Redesigning a nanobody against a Rubrivirga DUF2442 protein

A phenylalanine, set in a short helix between an aspartate and another phenylalanine, marks this site on a DUF2442 domain-containing protein from Rubrivirga. The binder is a nanobody, numbered sequentially along its chain like the target. All structures and binding effects here are computed estimates that await experimental confirmation.

Target sequence: MALRTIVSARPAHEGVLHVRFASGEERLFDTRPFQRSDFFQRLADPGYFAQVRVEAGTVTWPEGHDFDPGTVFARGEEVGASAGRAR

Starting nanobody: QVKLQQSGGGLVQPGGSLRLSCAASESTFDPIYSGWYRQAPGNQRELVATIGSSGRPNYADSVKGRFTISRDNAKNTVYLQMNNLEPGDTAVYYCNLLVISDGNTVYTYWGQGTQVTVSS

Backbone model:
């Protein structure tokens, strides 16, 4: 899987990020499946989730949480592709 | 299926050092997220250290400055270097790996556990 560089990220809705890549592609990345893990459970707090920032091409949070840009790209939904889908 | 093989534990005196290893059975280049956790008798399993996709580590306050997590992607191996060990570090140490399946299901795989005992 090729490395992808993220240039912006913001909360879209509860537990979901709107992410833009250097390529111009935009994805909605749902973090909620990860929040069940010991590592990511902190992201379930909306106040903490909102502190997301882009650093060195990846999304990161103040306590060291991050997501691999390749994972965000591969698992994210294309913006505008979710019409008619339940998730 | 991913299997994690741990090694490197044992008995050490206070102030000593140990290096734990956790090798994944499959040739994956990028375990998405890995971590070390520990459980002492009578306690819940607690986070010790994690390493994210960028190589950014995170540590429990009780181990900061003494422990270092690292990853060697070529060997599919995660390490925990433990320095200046204290009796309170005595526990069974477990590594883990988060794996994402095709159905967007997140699985956590755990190593078998490695005893670390710090005693004079």
């Amino acid at each position: 899987m090729a490395l992808r560089t993220i240039v912006s990220a913001r909360p879209a809705h509860e537990g979901v990020l709107h992410v833009r890549f250097a390529s111009g592609e935009e994805r909605l990345f749902d973090t909620r499946p990860f929040q069940r893990s010991d590592f990511f459970q902190r992201l379930a707090d909306p106040g903490y989730f909102a502190q997301v920032r882009v650093e060195a091409g990846t999304v990161t949070w103040p306590e060291g949480h991050d997501f691999d840009p390749g994972t965000v790209f591969a698992r994210g939904e294309e913006v505008g592709a979710s019409a008619g889908r339940a998730r | 299926q991913v299997k994690l093989q741990q090694s490197g534990g044992g008995l050490v005196q206070p102030g000593g050092s140990l290096r734990l290893s956790c090798a994944a059975s499959e040739s994956t280049f990028d375990p998405i997220y890995s971590g070390w956790y520990r459980q002492a008798p009578g306690n819940q399993r607690e986070l010790v250290a994690t390493i994210g996709s960028s190589g950014r580590p995170n540590y429990a306050d009780s181990v900061k400055g003494r422990f270092t997590i690292s990853r060697d992607n070529a060997k599919n191996t995660v390490y925990l270097q433990m320095n200046n060990l204290e009796p309170g570090d005595t526990a069974v140490y477990y590594c883990n790996l988060l794996v994402i399946s095709d159905g967007n299901t997140v699985y956590t795989y755990w190593g078998q556990g490695t005893q670390v005992t710090v005693s004079s």

Each round mutates the parent, the best design so far, which changes only when a variant beats it.

Round 1. Judge R56K+L98Q, in CDR2 and CDR3: does predicted binding drop?

Result: Yes, it drops. Position 56 stays positive while 98 turns polar. Neither the start nor this variant docks reliably, so contacts cannot explain the loss.

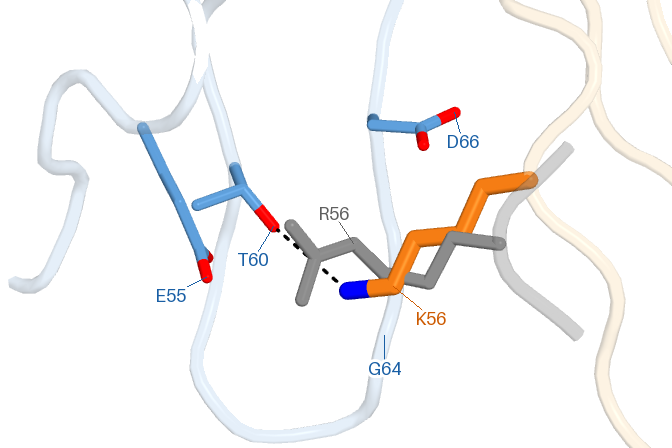
R56K near target T60 and D66, with the old side chain gray, the new one orange and target residues blue. Here and below, any dashes link polar atoms that lie close in one sampled model; some don't hold up in repeat predictions, and the text doesn't count them.

Round 2. Would T50R+S54N+I100E, spanning CDR2 and CDR3, be expected to bind less well than the parent?

Result: Yes, less well. Charges replace a threonine and a hydrophobic isoleucine, but the placement remains too uncertain to show why this hurts.

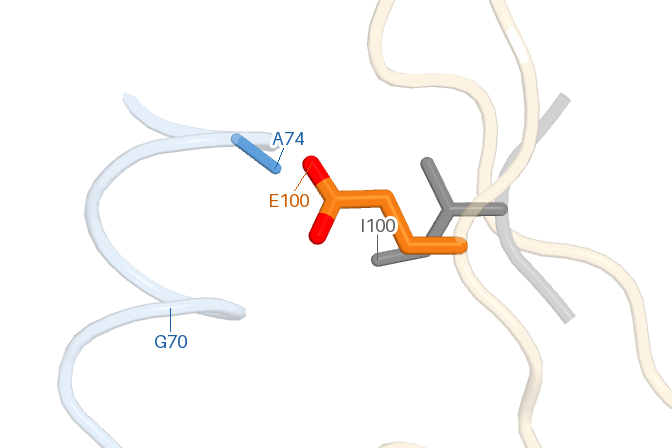
I100E near target G70 and A74, with the old binder overlaid on the new pose.

Round 3. State whether G52E+S53T, in CDR2, is predicted to be favourable or unfavourable for binding.

Result: Unfavourable. The pair adds bulk and negative charge to the loop, with no dependable pose to interpret.

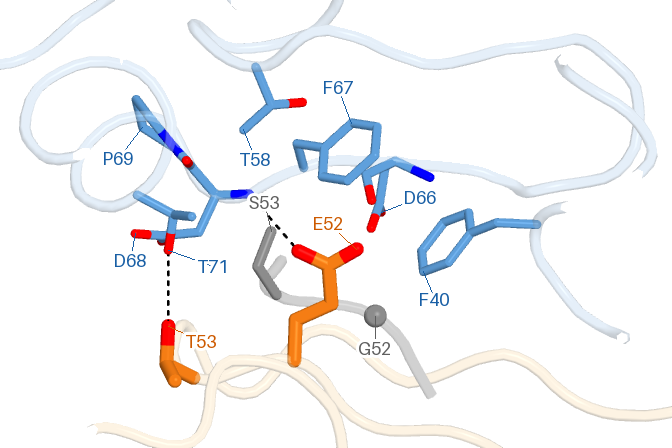
G52E+S53T near target D66, F67 and D68.

Round 4. Identify the predicted impact of S54D+R56T+N104Y on binding strength.

Result: It decreases. CDR2 becomes more negative and CDR3 gains an aromatic ring. The docking is still unresolved, as is the cause.

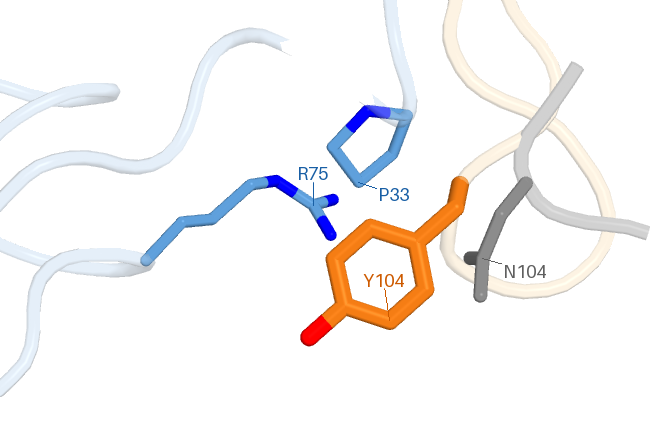
N104Y near target P33 and R75, with the old binder overlaid on the new pose.

Round 5. Hypothetically, would Y33D, in CDR1, make binding worse or better?

Result: Worse, by prediction. Trading an aromatic ring for an acid may suit a site rich in phenylalanines and aspartates poorly, though no trustworthy pose supports this. The start remains the parent.

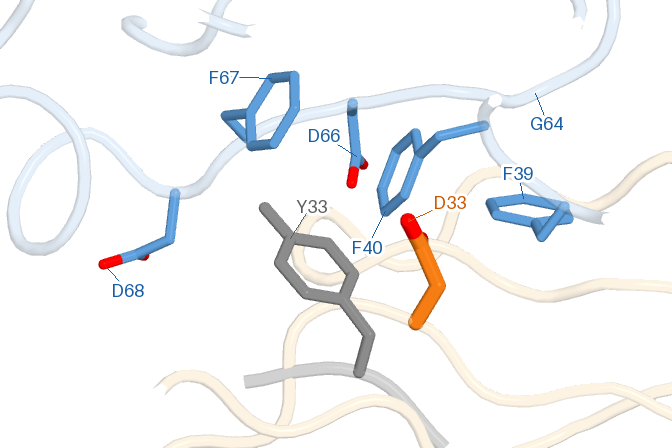
Y33D near target F39, F40 and D66.

Round 6. Judge G52S+T108E, in CDR2 and CDR3: does predicted binding drop?

Result: No, it climbs, and a credible pose emerges. Binder S52 grazes target D68. Binder E108 rests against target S37 and hydrogen-bonds to the backbone of target D38, despite that residue's like charge. Either mutation could be responsible, and both enter the parent.

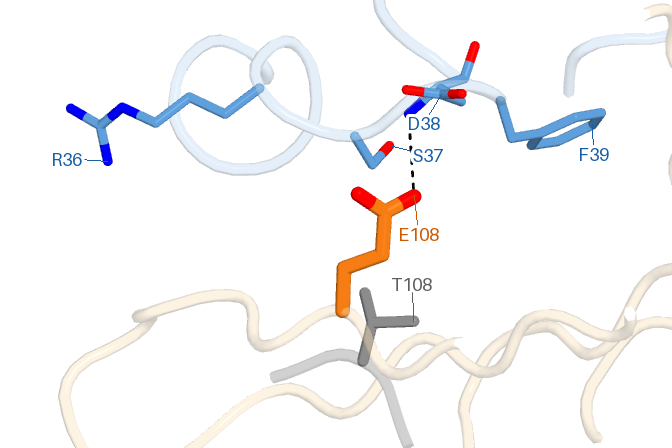
T108E beside target S37, D38 and F39.

Round 7. Would S53N, in CDR2, be expected to bind less well than the parent?

Result: No, about as well. The serine's hydrogen bond to target D68 gives way to simple packing, and framework Y37 loses its bond to the backbone of target F39. The contacts do not show what compensates. The parent stays.

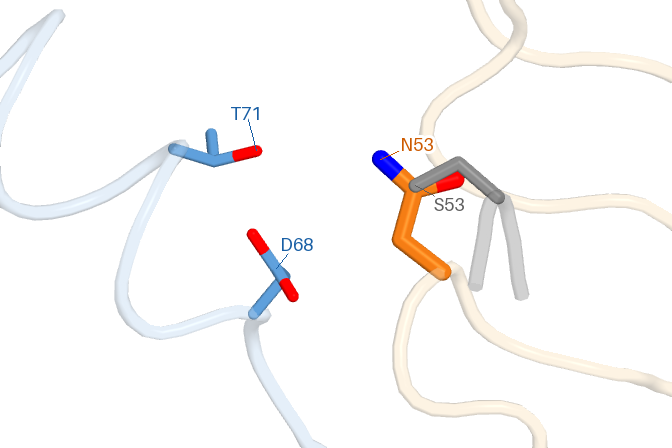
S53N beside target D68 and T71.

Round 8. State whether S52D+S54D+L98P is predicted to be favourable or unfavourable for binding.

Result: Strongly unfavourable, and the pose becomes unreliable. Both CDR2 serines lay at the edge of target D68, which would plausibly repel aspartates. Proline also removes the CDR3 leucine that rested on target S37 and F40. The blame cannot be divided.

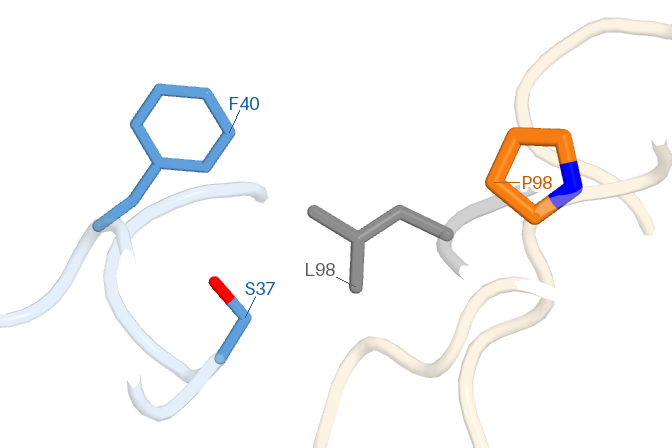
L98P near target S37 and F40.

Round 9. Identify the predicted impact of T50Y, in CDR2, on binding strength.

Result: It increases. Tyrosine keeps the threonine's contact with target F39 and reaches far enough to hydrogen-bond to the backbone of target E63. The backbones of binder S53 and S54 also gain bonds to target D66, suggesting that the ring helps seat the whole loop. T50Y is kept.

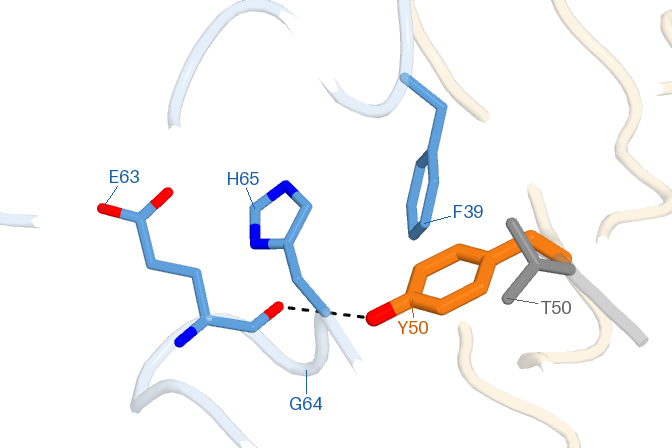
T50Y beside target F39, E63, G64 and H65.

Round 10. Hypothetically, would S53N make this parent's binding worse or better?

Result: Better, by prediction. Asparagine retains the contacts with target D66, F67 and the D68 backbone, apart from packing on D66, and exchanges a bond to the D68 side chain for one to target T71. Binder R56 loses its salt bridge to target D66. The mutation was neutral in round 7, so the longer amide probably pays only with the loop positioned as it is alongside Y50. S53N is kept.

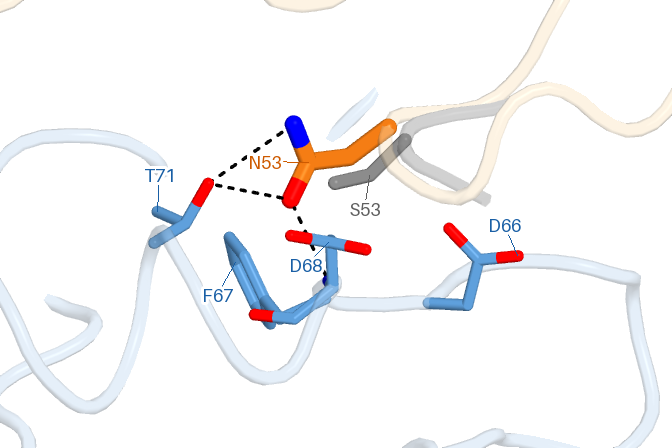
S53N beside target D66, F67, D68 and T71.

Round 11. Judge I32V+N58K+I100M, one mutation in each CDR: does predicted binding drop?

Result: Yes, it drops. The shorter V32 only brushes target F34, where isoleucine packed against it. Binder K58 reaches target E63 and G64, M100 adds a backbone bond to target R75, and Y33 gains contacts. However, binder S52 and N53 lose bonds to target D66. Looser packing and a shifted CDR2 may outweigh the gains.

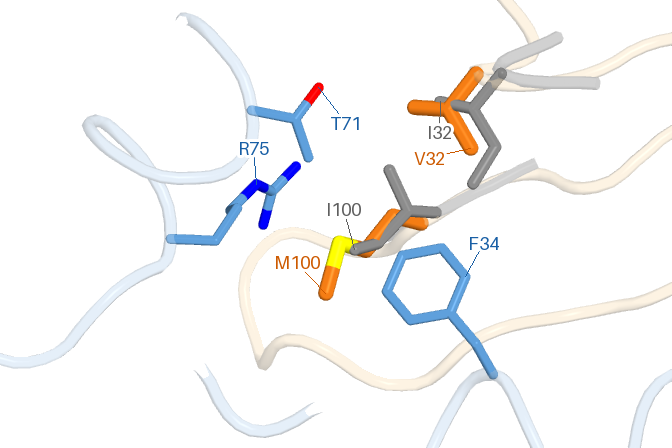
I100M and I32V beside target F34, T71 and R75.

Round 12. Would N104K, in CDR3, be expected to bind less well than the parent?

Result: Yes, far less well. Asparagine lies against target R75 and hydrogen-bonds to its backbone and side chain. Lysine manages only a bond through its own backbone, and binder S101 loses its hold on the arginine. Repulsion between positive charges is a likely cause.

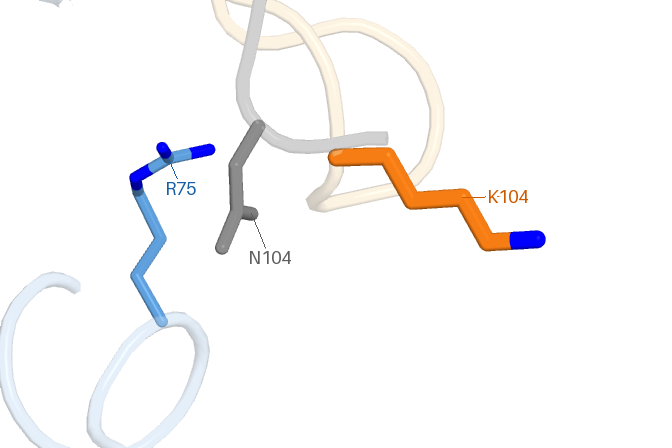
N104K beside target R75.

Round 13. State whether Y33H+S101G, in CDR1 and CDR3, is predicted to be favourable or unfavourable for binding.

Result: Unfavourable. Histidine still sits on target F39, glycine keeps the backbone bond to target R75, and binder R56 regains its salt bridge to target D66. These contacts do not explain the decline, though glycine might loosen CDR3.

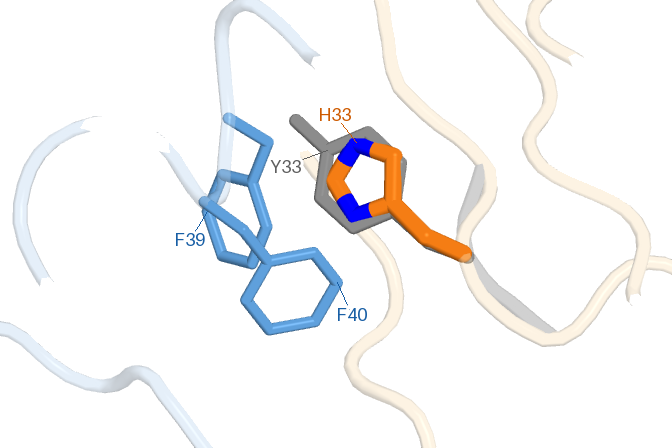
Y33H beside target F39 and F40.

Round 14. Identify the predicted impact of Y33A+V99L+I100M, in CDR1 and CDR3, on binding strength.

Result: It increases. Alanine gives up the tyrosine's contact with target F39 and just skims F40. Position 99 makes no lasting contact before or after, and methionine covers target F34 and R75 as isoleucine did. Meanwhile binder D30 forms a salt bridge with target R75, and framework Y37 meets target D38 and the F39 backbone. The binder may be settling more snugly, but no single mutation can claim the gain. All three are kept.

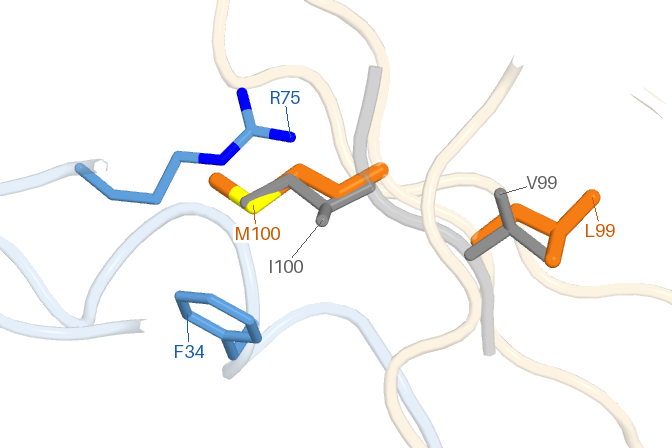
I100M and V99L near target F34 and R75.

Round 15. Hypothetically, would S54R+L98F, in CDR2 and CDR3, make binding worse or better?

Result: Far worse, by prediction, with no reliable pose left. Binder S54 bonded to target D66 through both backbone and side chain, while L98 fitted against target S37 and F40. Either larger replacement could crowd the interface.

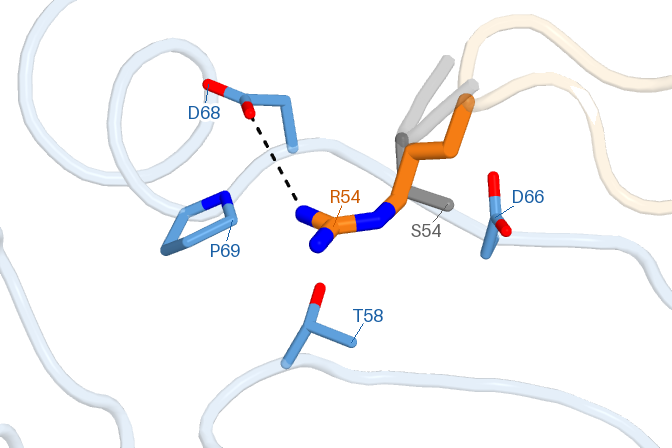
S54R near target T58, D66, D68 and P69.

Round 16. Judge S101E, in CDR3: does predicted binding drop?

Result: Yes, sharply. An acid near target R75 might seem attractive, but glutamate makes only the backbone bond that serine already made. The salt bridge from binder D30 to that arginine disappears, and the return of binder R56's bridge to target D66 does not make up for it. The added charge may disturb D30's pairing.

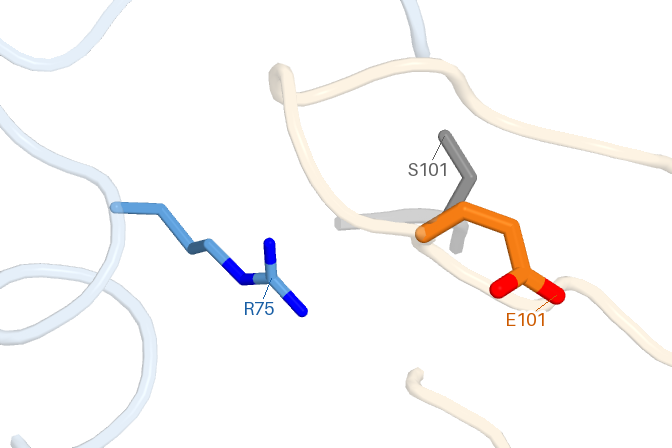
S101E beside target R75.

Round 17. Would N58K, in CDR2, be expected to bind less well than the parent?

Result: No, about as well. The backbone partner switches from target G64 to E63, and lysine also leans on target F39. Binder R56 and M100 gain bonds, but S52 and N53 each give up a bond to target D66. The trade appears even, and the parent stays.

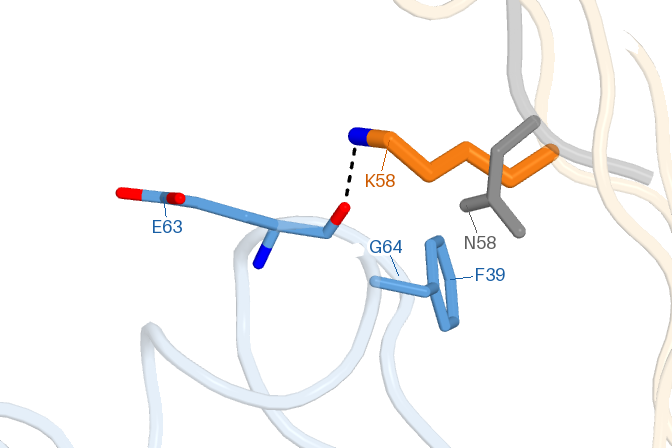
N58K beside target F39, E63 and G64.

Round 18. State whether L98F alone, in CDR3, is predicted to be favourable or unfavourable for binding.

Result: Strongly unfavourable, and the docking again becomes uncertain. The space against target S37 and F40 seems to fit leucine but not a rigid ring. This mutation could by itself account for round 15, leaving the effect of S54R unknown.

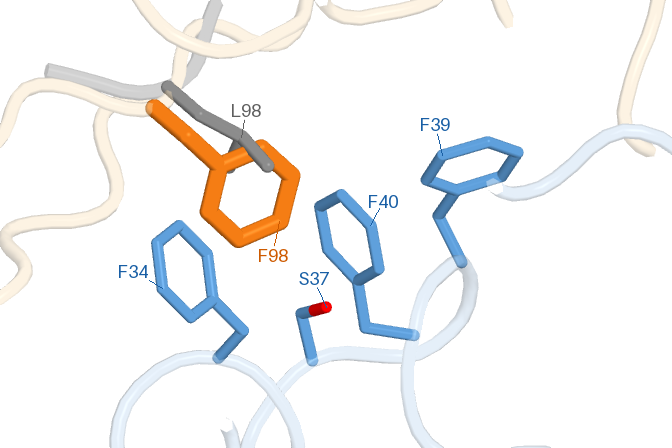
L98F near target F34, S37, F39 and F40.

The best design is the round 14 variant, carrying Y33A+T50Y+G52S+S53N+V99L+I100M+T108E. It is predicted to bind far better than the start, with a confidently modelled interface.

Final nanobody: QVKLQQSGGGLVQPGGSLRLSCAASESTFDPIASGWYRQAPGNQRELVAYISNSGRPNYADSVKGRFTISRDNAKNTVYLQMNNLEPGDTAVYYCNLLLMSDGNTVYEYWGQGTQVTVSS

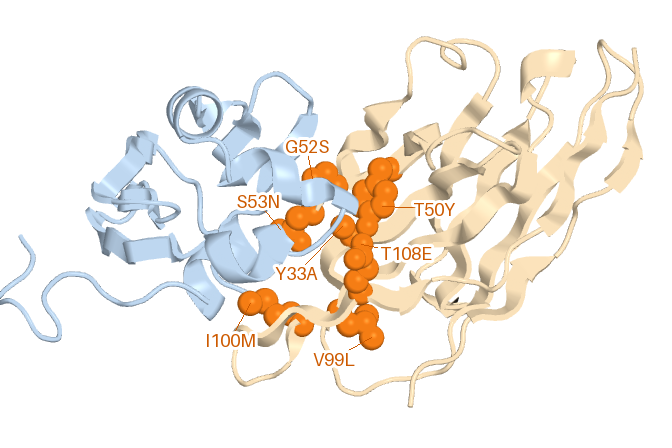
The final complex, with the target pale blue, the binder pale orange and side chains changed from the start as orange spheres.

The predictions favor hydrophobic cover for the target's phenylalanines: binder Y50 and L47 on F39, binder I32, M100 and V106 on F34, and binder L98 on F40. Leucine looks particularly hard to replace at 98, since glutamine, proline and phenylalanine all appear only in variants that lose ground. Binder Y37, E108 and W110 line the neighbouring stretch around target D38.

Along target D66 to T71, the predictions favor small, neutral hydrogen-bonding side chains, namely binder S52, N53 and S54. Acids there fare poorly, although they are tested only in combinations. Position 58 accepts asparagine or lysine. Target R75 is best met by binder D30 as its salt-bridge partner, with neutral S101 and N104 alongside. For predicted binding, avoid lysine at 104, glutamate at 101 and an aromatic ring at 98.